# A nanobody against a gammaproteobacterial phage protein

The site on this phage protein from Gammaproteobacteria posed a mixed chemical problem. Aromatic and aliphatic side chains lay among lysines, an arginine and a glutamate, so a binder had to cover greasy surface without burying charges unpaired.

Target sequence: MNKNLQKTADQLQQWLTAKGYEVRTSQICHTPLLAVTGPLPSEMKARAVLSRECLAGVVREVALVRFGGCVLHWRQ

Starting nanobody (VHH): QVQLQESGGGLVQAGSSLRLACAATGSNFSSYDLGWYRQAPGKQRGMVAIIYSDGDTKYADSVKGRFTISRDNAKNTVYLQMNSLKPEDTATYYCHADKLTIVGDDVDIHSYWGQGTQVTVSS

A model of the two together, with the target as the first chain:
Amino acid sequence: MNKNLQKTADQLQQWLTAKGYEVRTSQICHTPLLAVTGPLPSEMKARAVLSRECLAGVVREVALVRFGGCVLHWRQ
Amino acid sequence: QVQLQESGGGLVQAGSSLRLACAATGSNFSSYDLGWYRQAPGKQRGMVAIIYSDGDTKYADSVKGRFTISRDNAKNTVYLQMNSLKPEDTATYYCHADKLTIVGDDVDIHSYWGQGTQVTVSS
């Protein structure tokens, strides 16, 4: 479990970093979380749950994508 | 088996335009993300432009408004139109193709690079 999840998270981080995204990784309840800054790539659009967040008075569009035991959080 | 071949590089003066092309053989790349990356001596390879399989694009800030990426899936080719070239655009330009595939809970990423073409912009 832990090894397979980490492999998937590493692959996604490498893929996104190569495409010029800023990626930060962390963990929530044994689930890898990839915090990504940038526009949602086409591969993720069908899986995304779109919402908005307000932080310090700034409203941003965000997307959550779940697969492979990982969570990606896109801040656009 | 899979090959990417860049063309269209050269030496040009600042303010000129240049069009790069990258032809792919050995596979159909219509479902792939295609892109251009560049590397100047002593620097890391950086993203210039990406065109996703659905046609969406992404550009580095330094080239927005000057460069345009496009693709012709029938010819298995990606292009980079470079206008208003500057000396800082001098680099080796690499073509790249990748595809992210999800199989159950696993990710499979196929990635291919070209050999590069030199672009030199003189002042």
């Amino acid at each position: 479990m832990n090894k397979n999840l980490q492999k998937t998270a590493d692959q996604l981080q490498q893929w996104l970093t190569a495409k010029g995204y800023e990626v930060r990784t962390s963990q929530i309840c044994h689930t890898p979380l990839l915090a990504v800054t940038g526009p949602l790539p086409s591969e993720m659009k069908a899986r995304a749950v779109l919402s908005r967040e307000c932080l310090a008075g700034v409203v941003r569009e965000v997307a959550l994508v779940r697969f492979g035991g990982c969570v990606l959080h896109w801040r656009q | 088996q899979v090959q990417l071949q860049e063309s269209g590089g050269g030496l040009v003066q600042a303010g000129s335009s240049l069009r790069l092309a990258c032809a792919a053989t050995g596979s159909n790349f219509s479902s792939y993300d295609l892109g251009w990356y560049r590397q100047a001596p002593g620097k890391q390879r950086g993203m210039v432009a990406i065109i996703y399989s659905d046609g969406d694009t992404k550009y580095a800030d330094s080239v927005k408004g000057r460069f345009t990426i496009s693709r012709d899936n029938a010819k298995n080719t990606v292009y980079l139109q470079m206008n208003s070239l500057k000396p800082e655009d001098t680099a080796t330009y690499y073509c790249h193709a990748d595809k992210l595939t999800i199989v159950g809970d696993d990710v499979d990423i196929h990635s291919y690079w070209g050999q590069g073409t030199q672009v030199t912009v003189s002042s």

Residues are numbered sequentially along each chain, not by an antibody scheme. All structures and effects on binding were computational judgments of a predicted interface, not measurements. Each mutant was built on and compared with the baseline, the best design up to that point.

## The CDR2 and CDR3 loops

The first mutant combined Tyr52Trp, Asp56Glu and Val107Thr. The binder's Tyr52 had hydrogen-bonded to target Tyr21 and rested on Pro41, Asp56 had paired with target Lys45, and Val107 had touched target Leu12 and Phe67. Predicted affinity decreased. No reliable complex emerged, leaving the cause open, though threonine may have been too polar for valine's neighbours.

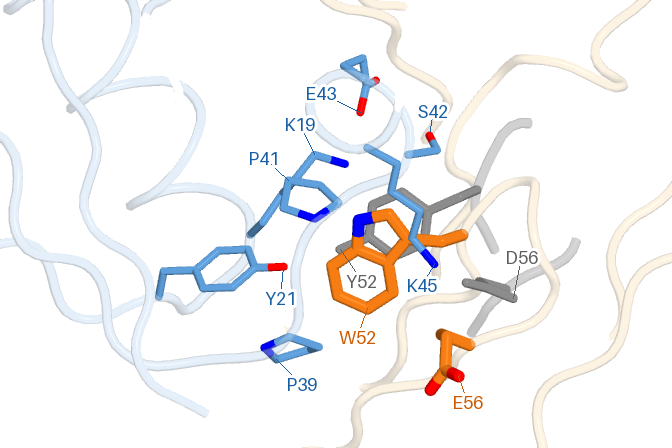
Tyr52Trp and Asp56Glu near target Tyr21, Pro41 and Lys45, with old side chains gray, new ones orange and target residues blue. Each close-up shows one of several predicted models, with close polar atoms joined by dashes; the discussion ignores those that don't recur across predictions.

Tyr52Phe came next, with Lys58Asp and Asp98Gln. The binder's Lys58 had lain against target Gly20 and Tyr21, while Asp98 had a hydrogen bond to target Trp15 and a salt bridge to Lys19. The set was predicted to diminish binding sharply, and its placement was uncertain. Neutralizing Asp98 or reversing the charge at 58 could have been responsible.

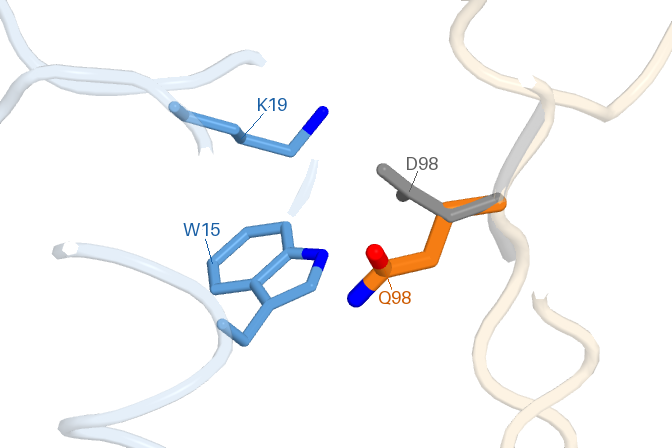
Asp98Gln beside target Trp15 and Lys19, with the mutant laid onto the baseline's pose.

Asp56Ser and Lys58Leu replaced the binder residues that met target Lys45 and the Gly20–Tyr21 stretch, respectively. Together they were predicted to be harmful. The model gave no dependable pose, but serine could not have kept the salt bridge.

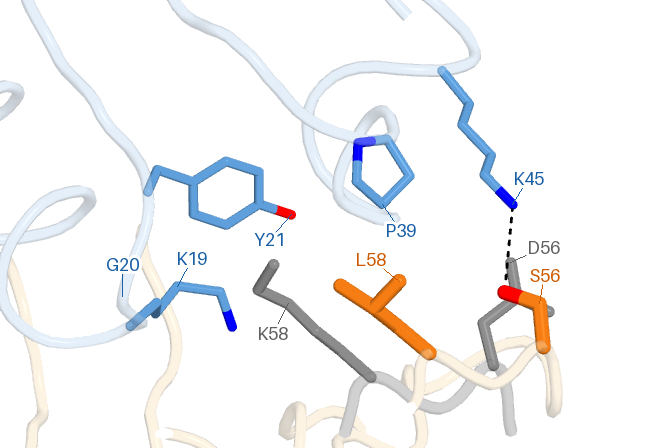
Lys58Leu and Asp56Ser near target Gly20, Tyr21 and Lys45.

Thr101Gly, alone, removed a CDR3 side chain that had no consistent contact with the target. Predicted affinity decreased steeply, and the nanobody could not be placed with confidence. Contacts did not explain this; glycine may have loosened the loop in this background.

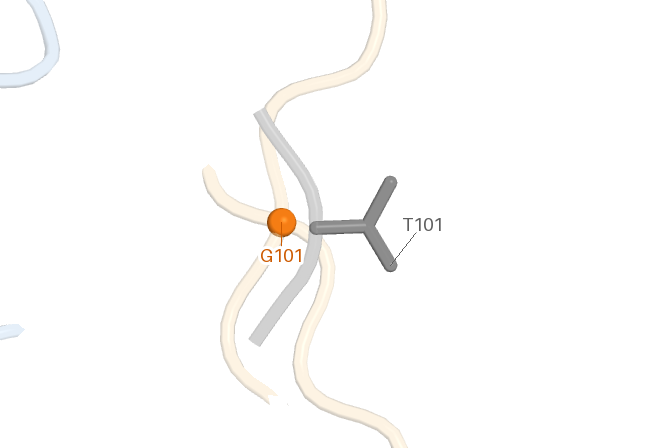
Thr101Gly, with no target residue close enough to draw.

Asp54Gln was paired with Ile102Leu. The binder's Asp54 had touched target Ser42 and formed a salt bridge with Lys45, and Ile102 had leaned on target Arg47 and Phe67. The pair was predicted to diminish binding. With no trustworthy structure, neither the lost charge nor the altered branching could be singled out.

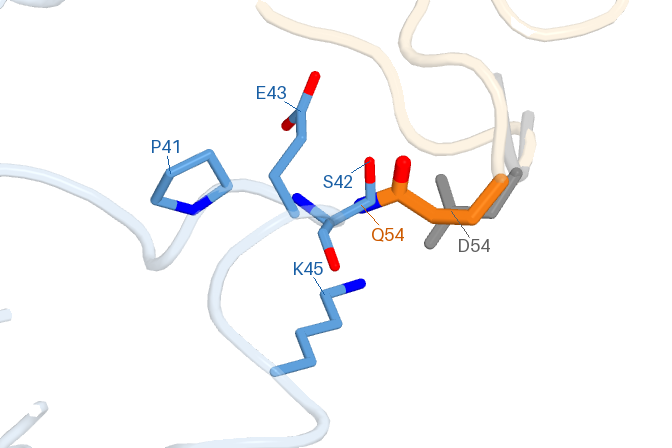
Asp54Gln near target Ser42 and Lys45, with the mutant laid onto the baseline's pose.

Ile102Leu returned with Tyr52Arg and Ser53Leu, in CDR2 positions that had met target Tyr21 and Pro41 and grazed Ser42. Predicted affinity was about unchanged, and the baseline stayed. Arg52 reached target Trp15 and paired with Glu43, Leu53 also touched Glu43, and Leu102 kept only Phe67. These gains may have offset the loss of binder Met47 and Ile50 packing on Lys19 and of the Asp54 salt bridge.

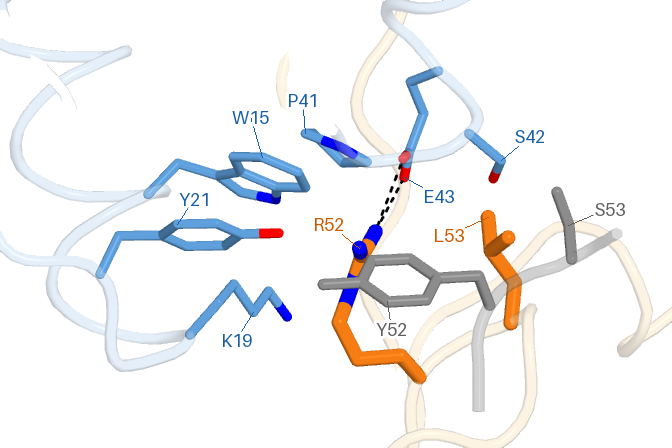
Tyr52Arg and Ser53Leu near target Trp15, Tyr21 and Glu43.

Ile102Val and Ile109Gln changed the CDR3 residues lying on target Arg47 and Phe67 and on target Trp15, respectively. Predicted affinity fell, and no convincing pose remained. A shorter side chain and a more polar one plausibly covered the aromatic rings less well.

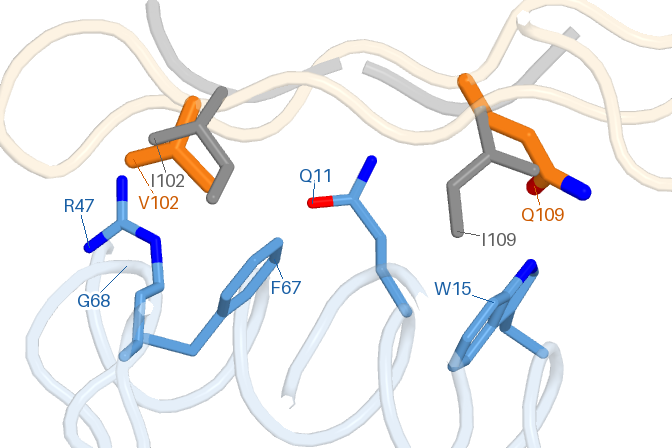
Ile102Val and Ile109Gln near target Trp15, Arg47 and Phe67.

Tyr52Phe by itself removed the hydroxyl from the ring that had hydrogen-bonded to target Tyr21 and rested on Pro41. It was predicted to boost binding and became the baseline. Phe52 lay against Lys19 and Pro41, while binder Leu100 gained target Leu12, Val107 gained Thr8, and Ile102 left Arg47. The hydrogen bond was apparently dispensable, and the plain ring may have seated better. The earlier setback involving Phe52 therefore probably came from the accompanying mutations.

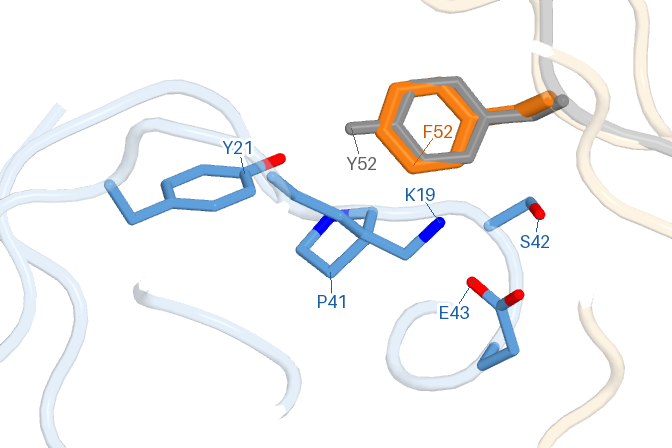
Tyr52Phe among target Lys19, Tyr21 and Pro41.

## The CDR3 tip and the target's Arg47 region

Ile102Asp and Asp106Arg followed. The binder's Ile102 now touched only target Phe67, and Asp106 had no steady partner. Predicted affinity increased, and both mutations were carried forward. Asp102 packed against Arg47 and Phe67, formed a salt bridge with Arg47 and hydrogen-bonded to the Gly68 backbone, while binder Gly104 made a backbone hydrogen bond to target Gly69. Arg106 only brushed Thr8 and Gly68, so the aspartate was the likelier contributor, although it was not tested alone.

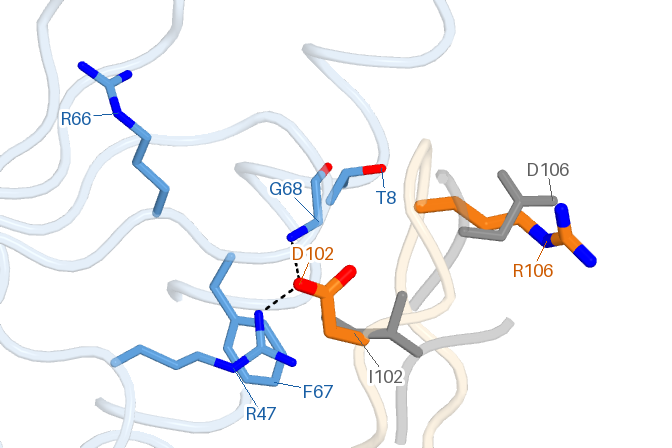
Ile102Asp and Asp106Arg near target Thr8, Arg47, Phe67 and Gly68.

Asp102Ile undid that charge pair with target Arg47, while Lys58Phe replaced the binder lysine on target Gly20 and Tyr21. This mutant was predicted to be very harmful. Phe58 touched Tyr21 and Pro39, and Ile102 still met Arg47 and Phe67, but the salt bridge and the hydrogen bonds to Gly68 and Gly69 disappeared. Packing alone seemed a poor substitute, though Phe58 may have shared the blame.

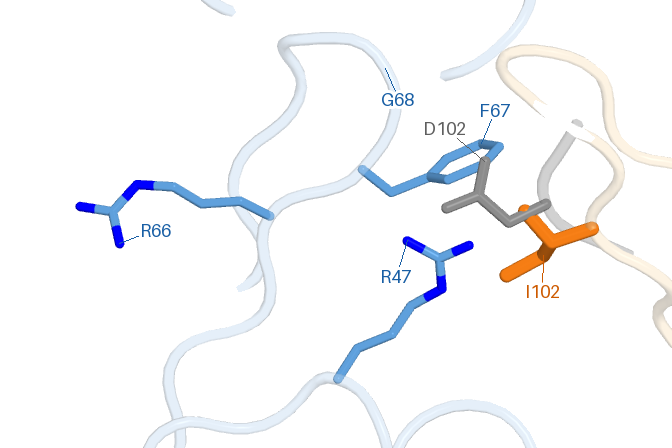
Asp102Ile beside target Arg47, Phe67 and Gly68.

Asp105Pro altered a binder residue that only skimmed target Thr8 and Gly68. It was predicted to be harmless but brought no gain, and was dropped. Proline made glancing contact with Leu5, Thr8, Gly68 and Gly69, suggesting that little depended on this side chain here.

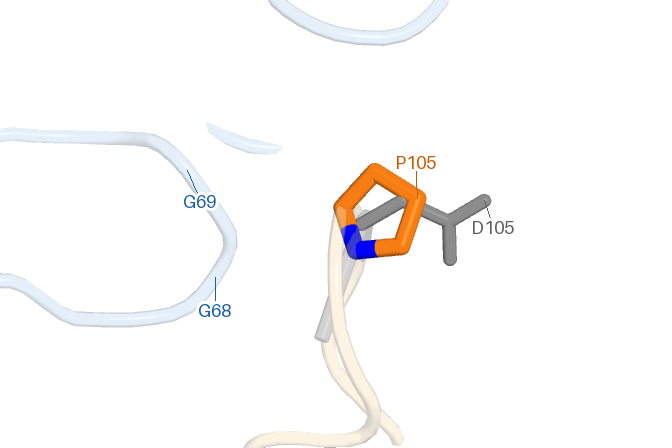
Asp105Pro near target Gly68 and Gly69.

## The target's Trp15 helix and Pro39–Lys45 stretch

Asp33Glu, Phe52Trp and Gly104Met each enlarged a binder residue. Asp33 had paired with target Lys19 while sitting near the like-charged Glu43, Phe52 had rested on Pro41, and Gly104 had bonded to the Gly69 backbone. Predicted affinity held level, so the baseline stood. Glu33 kept both charge relationships, Trp52 spread over Tyr21, Pro41 and Ser42, and Met104 retained the backbone bond. The extra bulk seemed to be accommodated without adding much.

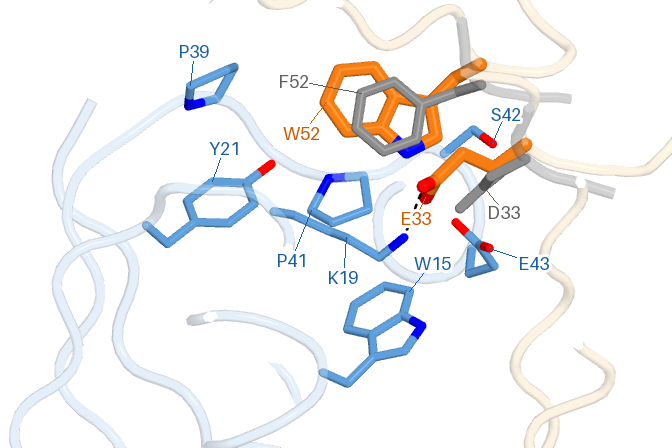
Phe52Trp and Asp33Glu near target Lys19, Tyr21, Pro41 and Glu43.

Ser111Glu put a charge at a CDR3 position with no regular target contact. It was predicted to be neutral and was not kept. The glutamate found no partner either, which probably explained the indifference.

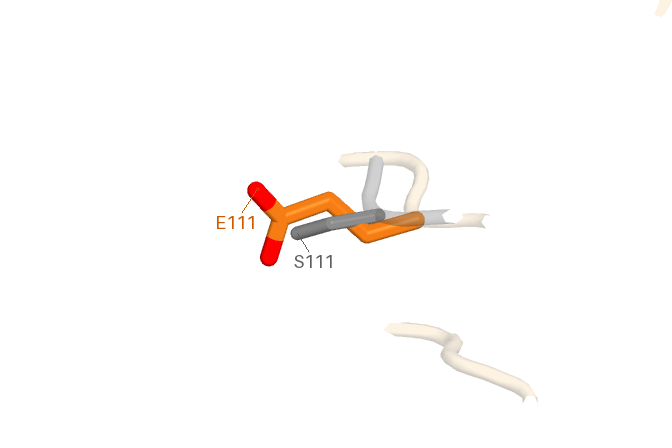
Ser111Glu, with no target residue within drawing range.

Phe52Thr, Asp102Leu and Arg106Asp replaced the binder's ring on target Pro41, its partner for Arg47, and the arginine grazing Thr8 and Gly68. Predicted affinity decreased greatly, with no credible pose. Losing the ring and the salt bridge together may have weakened both ends of the interface.

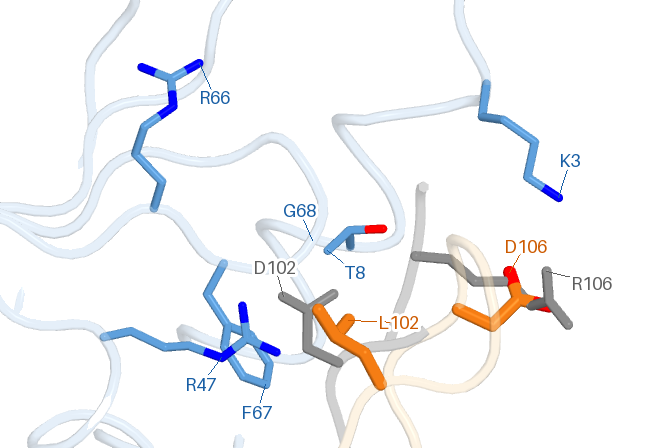
Asp102Leu and Arg106Asp near target Thr8, Arg47 and Phe67.

Leu100His changed only the binder leucine nestled among target Leu12, Trp15 and Phe67. It was predicted to diminish binding severely. His100 hydrogen-bonded to Trp15 and still touched Phe67 but lost Leu12, while binder Ile109 came off Trp15 and Val107 off Gln11. A polar, flat ring apparently suited this hydrophobic patch poorly and disturbed its neighbours.

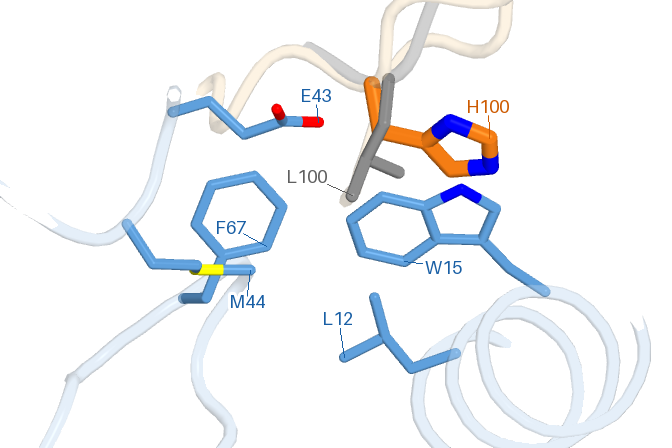
Leu100His among target Leu12, Trp15 and Phe67.

Phe52Pro, Ser53Ala and Asp102Met removed the binder's ring on target Pro41, a hydrogen bond to Ser42 and the carboxylate facing Arg47. A large decrease in affinity was predicted. The complex was too uncertain to interpret, and any of these losses could have contributed.

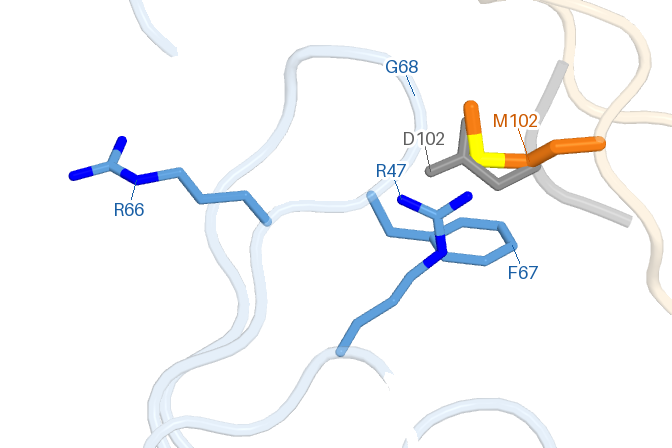
Asp102Met near target Arg47, Phe67 and Gly68.

Ile50Thr and Lys58Trp altered the CDR2 residues that had lain on target Lys19 and on Gly20 and Tyr21, respectively. The pair was predicted to be strongly harmful. Thr50 made no lasting contact, Trp58 touched Pro39 instead, and binder Asp33 lost its salt bridge to Lys19. Leu100 also left target Leu12, suggesting that the disturbance spread beyond CDR2.

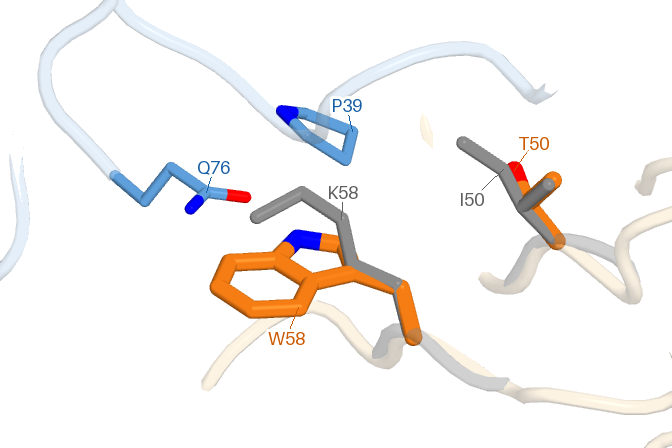
Lys58Trp and Ile50Thr with target Pro39 and Gln76, the old binder laid onto the new pose.

Asp54Tyr came with Thr101Gly and His110Asn. The binder's Asp54 had touched target Ser42 and paired with Lys45, Thr101 had grazed Phe67, and His110 had no stable contact. The combination was predicted to be helpful and became the baseline. Tyr54 lay along Leu40, Ser42 and Lys45 and hydrogen-bonded to the Leu40 backbone. Binder Asp33 traded its Lys19 salt bridge for hydrogen bonds to Ser42, escaping the repulsion from Glu43, and Asp56 lost its bridge to Lys45.

Gly101 and Asn110 added no contacts, so the tyrosine offered the most plausible explanation, though it was not isolated. Thr101Gly alone had been predicted to be very harmful, so its effect may have depended on context or been outweighed.

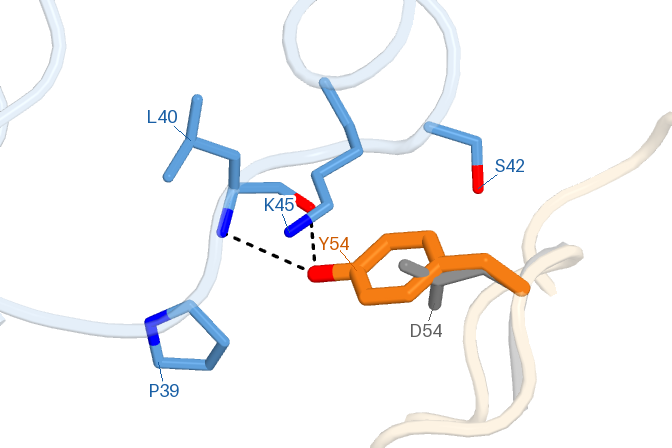
Asp54Tyr near target Leu40, Ser42 and Lys45, with the old binder laid onto the new pose.

## The whole interface

That last mutant was the best overall, carrying Tyr52Phe, Asp54Tyr, Thr101Gly, Ile102Asp, Asp106Arg and His110Asn. Its predicted affinity was far above the starting design's, although the modelled interface was only moderately confident.

Final sequence: QVQLQESGGGLVQAGSSLRLACAATGSNFSSYDLGWYRQAPGKQRGMVAIIFSYGDTKYADSVKGRFTISRDNAKNTVYLQMNSLKPEDTATYYCHADKLGDVGDRVDINSYWGQGTQVTVSS

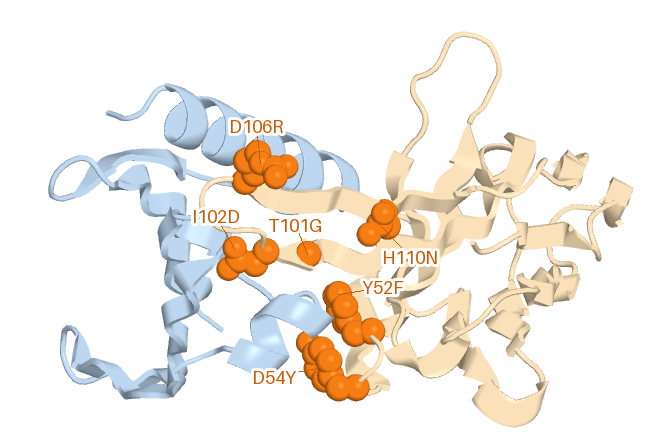
The final complex, with the target pale blue, the binder pale orange and side chains that differ from the start as orange spheres.

The predictions favored nonpolar cover for the target's Leu12, Trp15 and Phe67, supplied by binder Leu100, Val107 and Ile109. They favored an aspartate at 102, facing target Arg47 and the Gly68 backbone. In CDR2 they favored phenylalanine at 52 over target Pro41 and, less certainly, tyrosine at 54 along Leu40 to Lys45. Target Lys19 remained held by binder Asp98, Met47 and Ile50, with Lys58 alongside on Gly20 and Tyr21.

The clearest thing to avoid was histidine at 100. Hydrophobic replacements for Asp102 and all replacements for Lys58 also accompanied lower predicted affinity, though always alongside other mutations. Glycine at 101 was risky by itself, while the single changes at 105 and 111 made little predicted difference.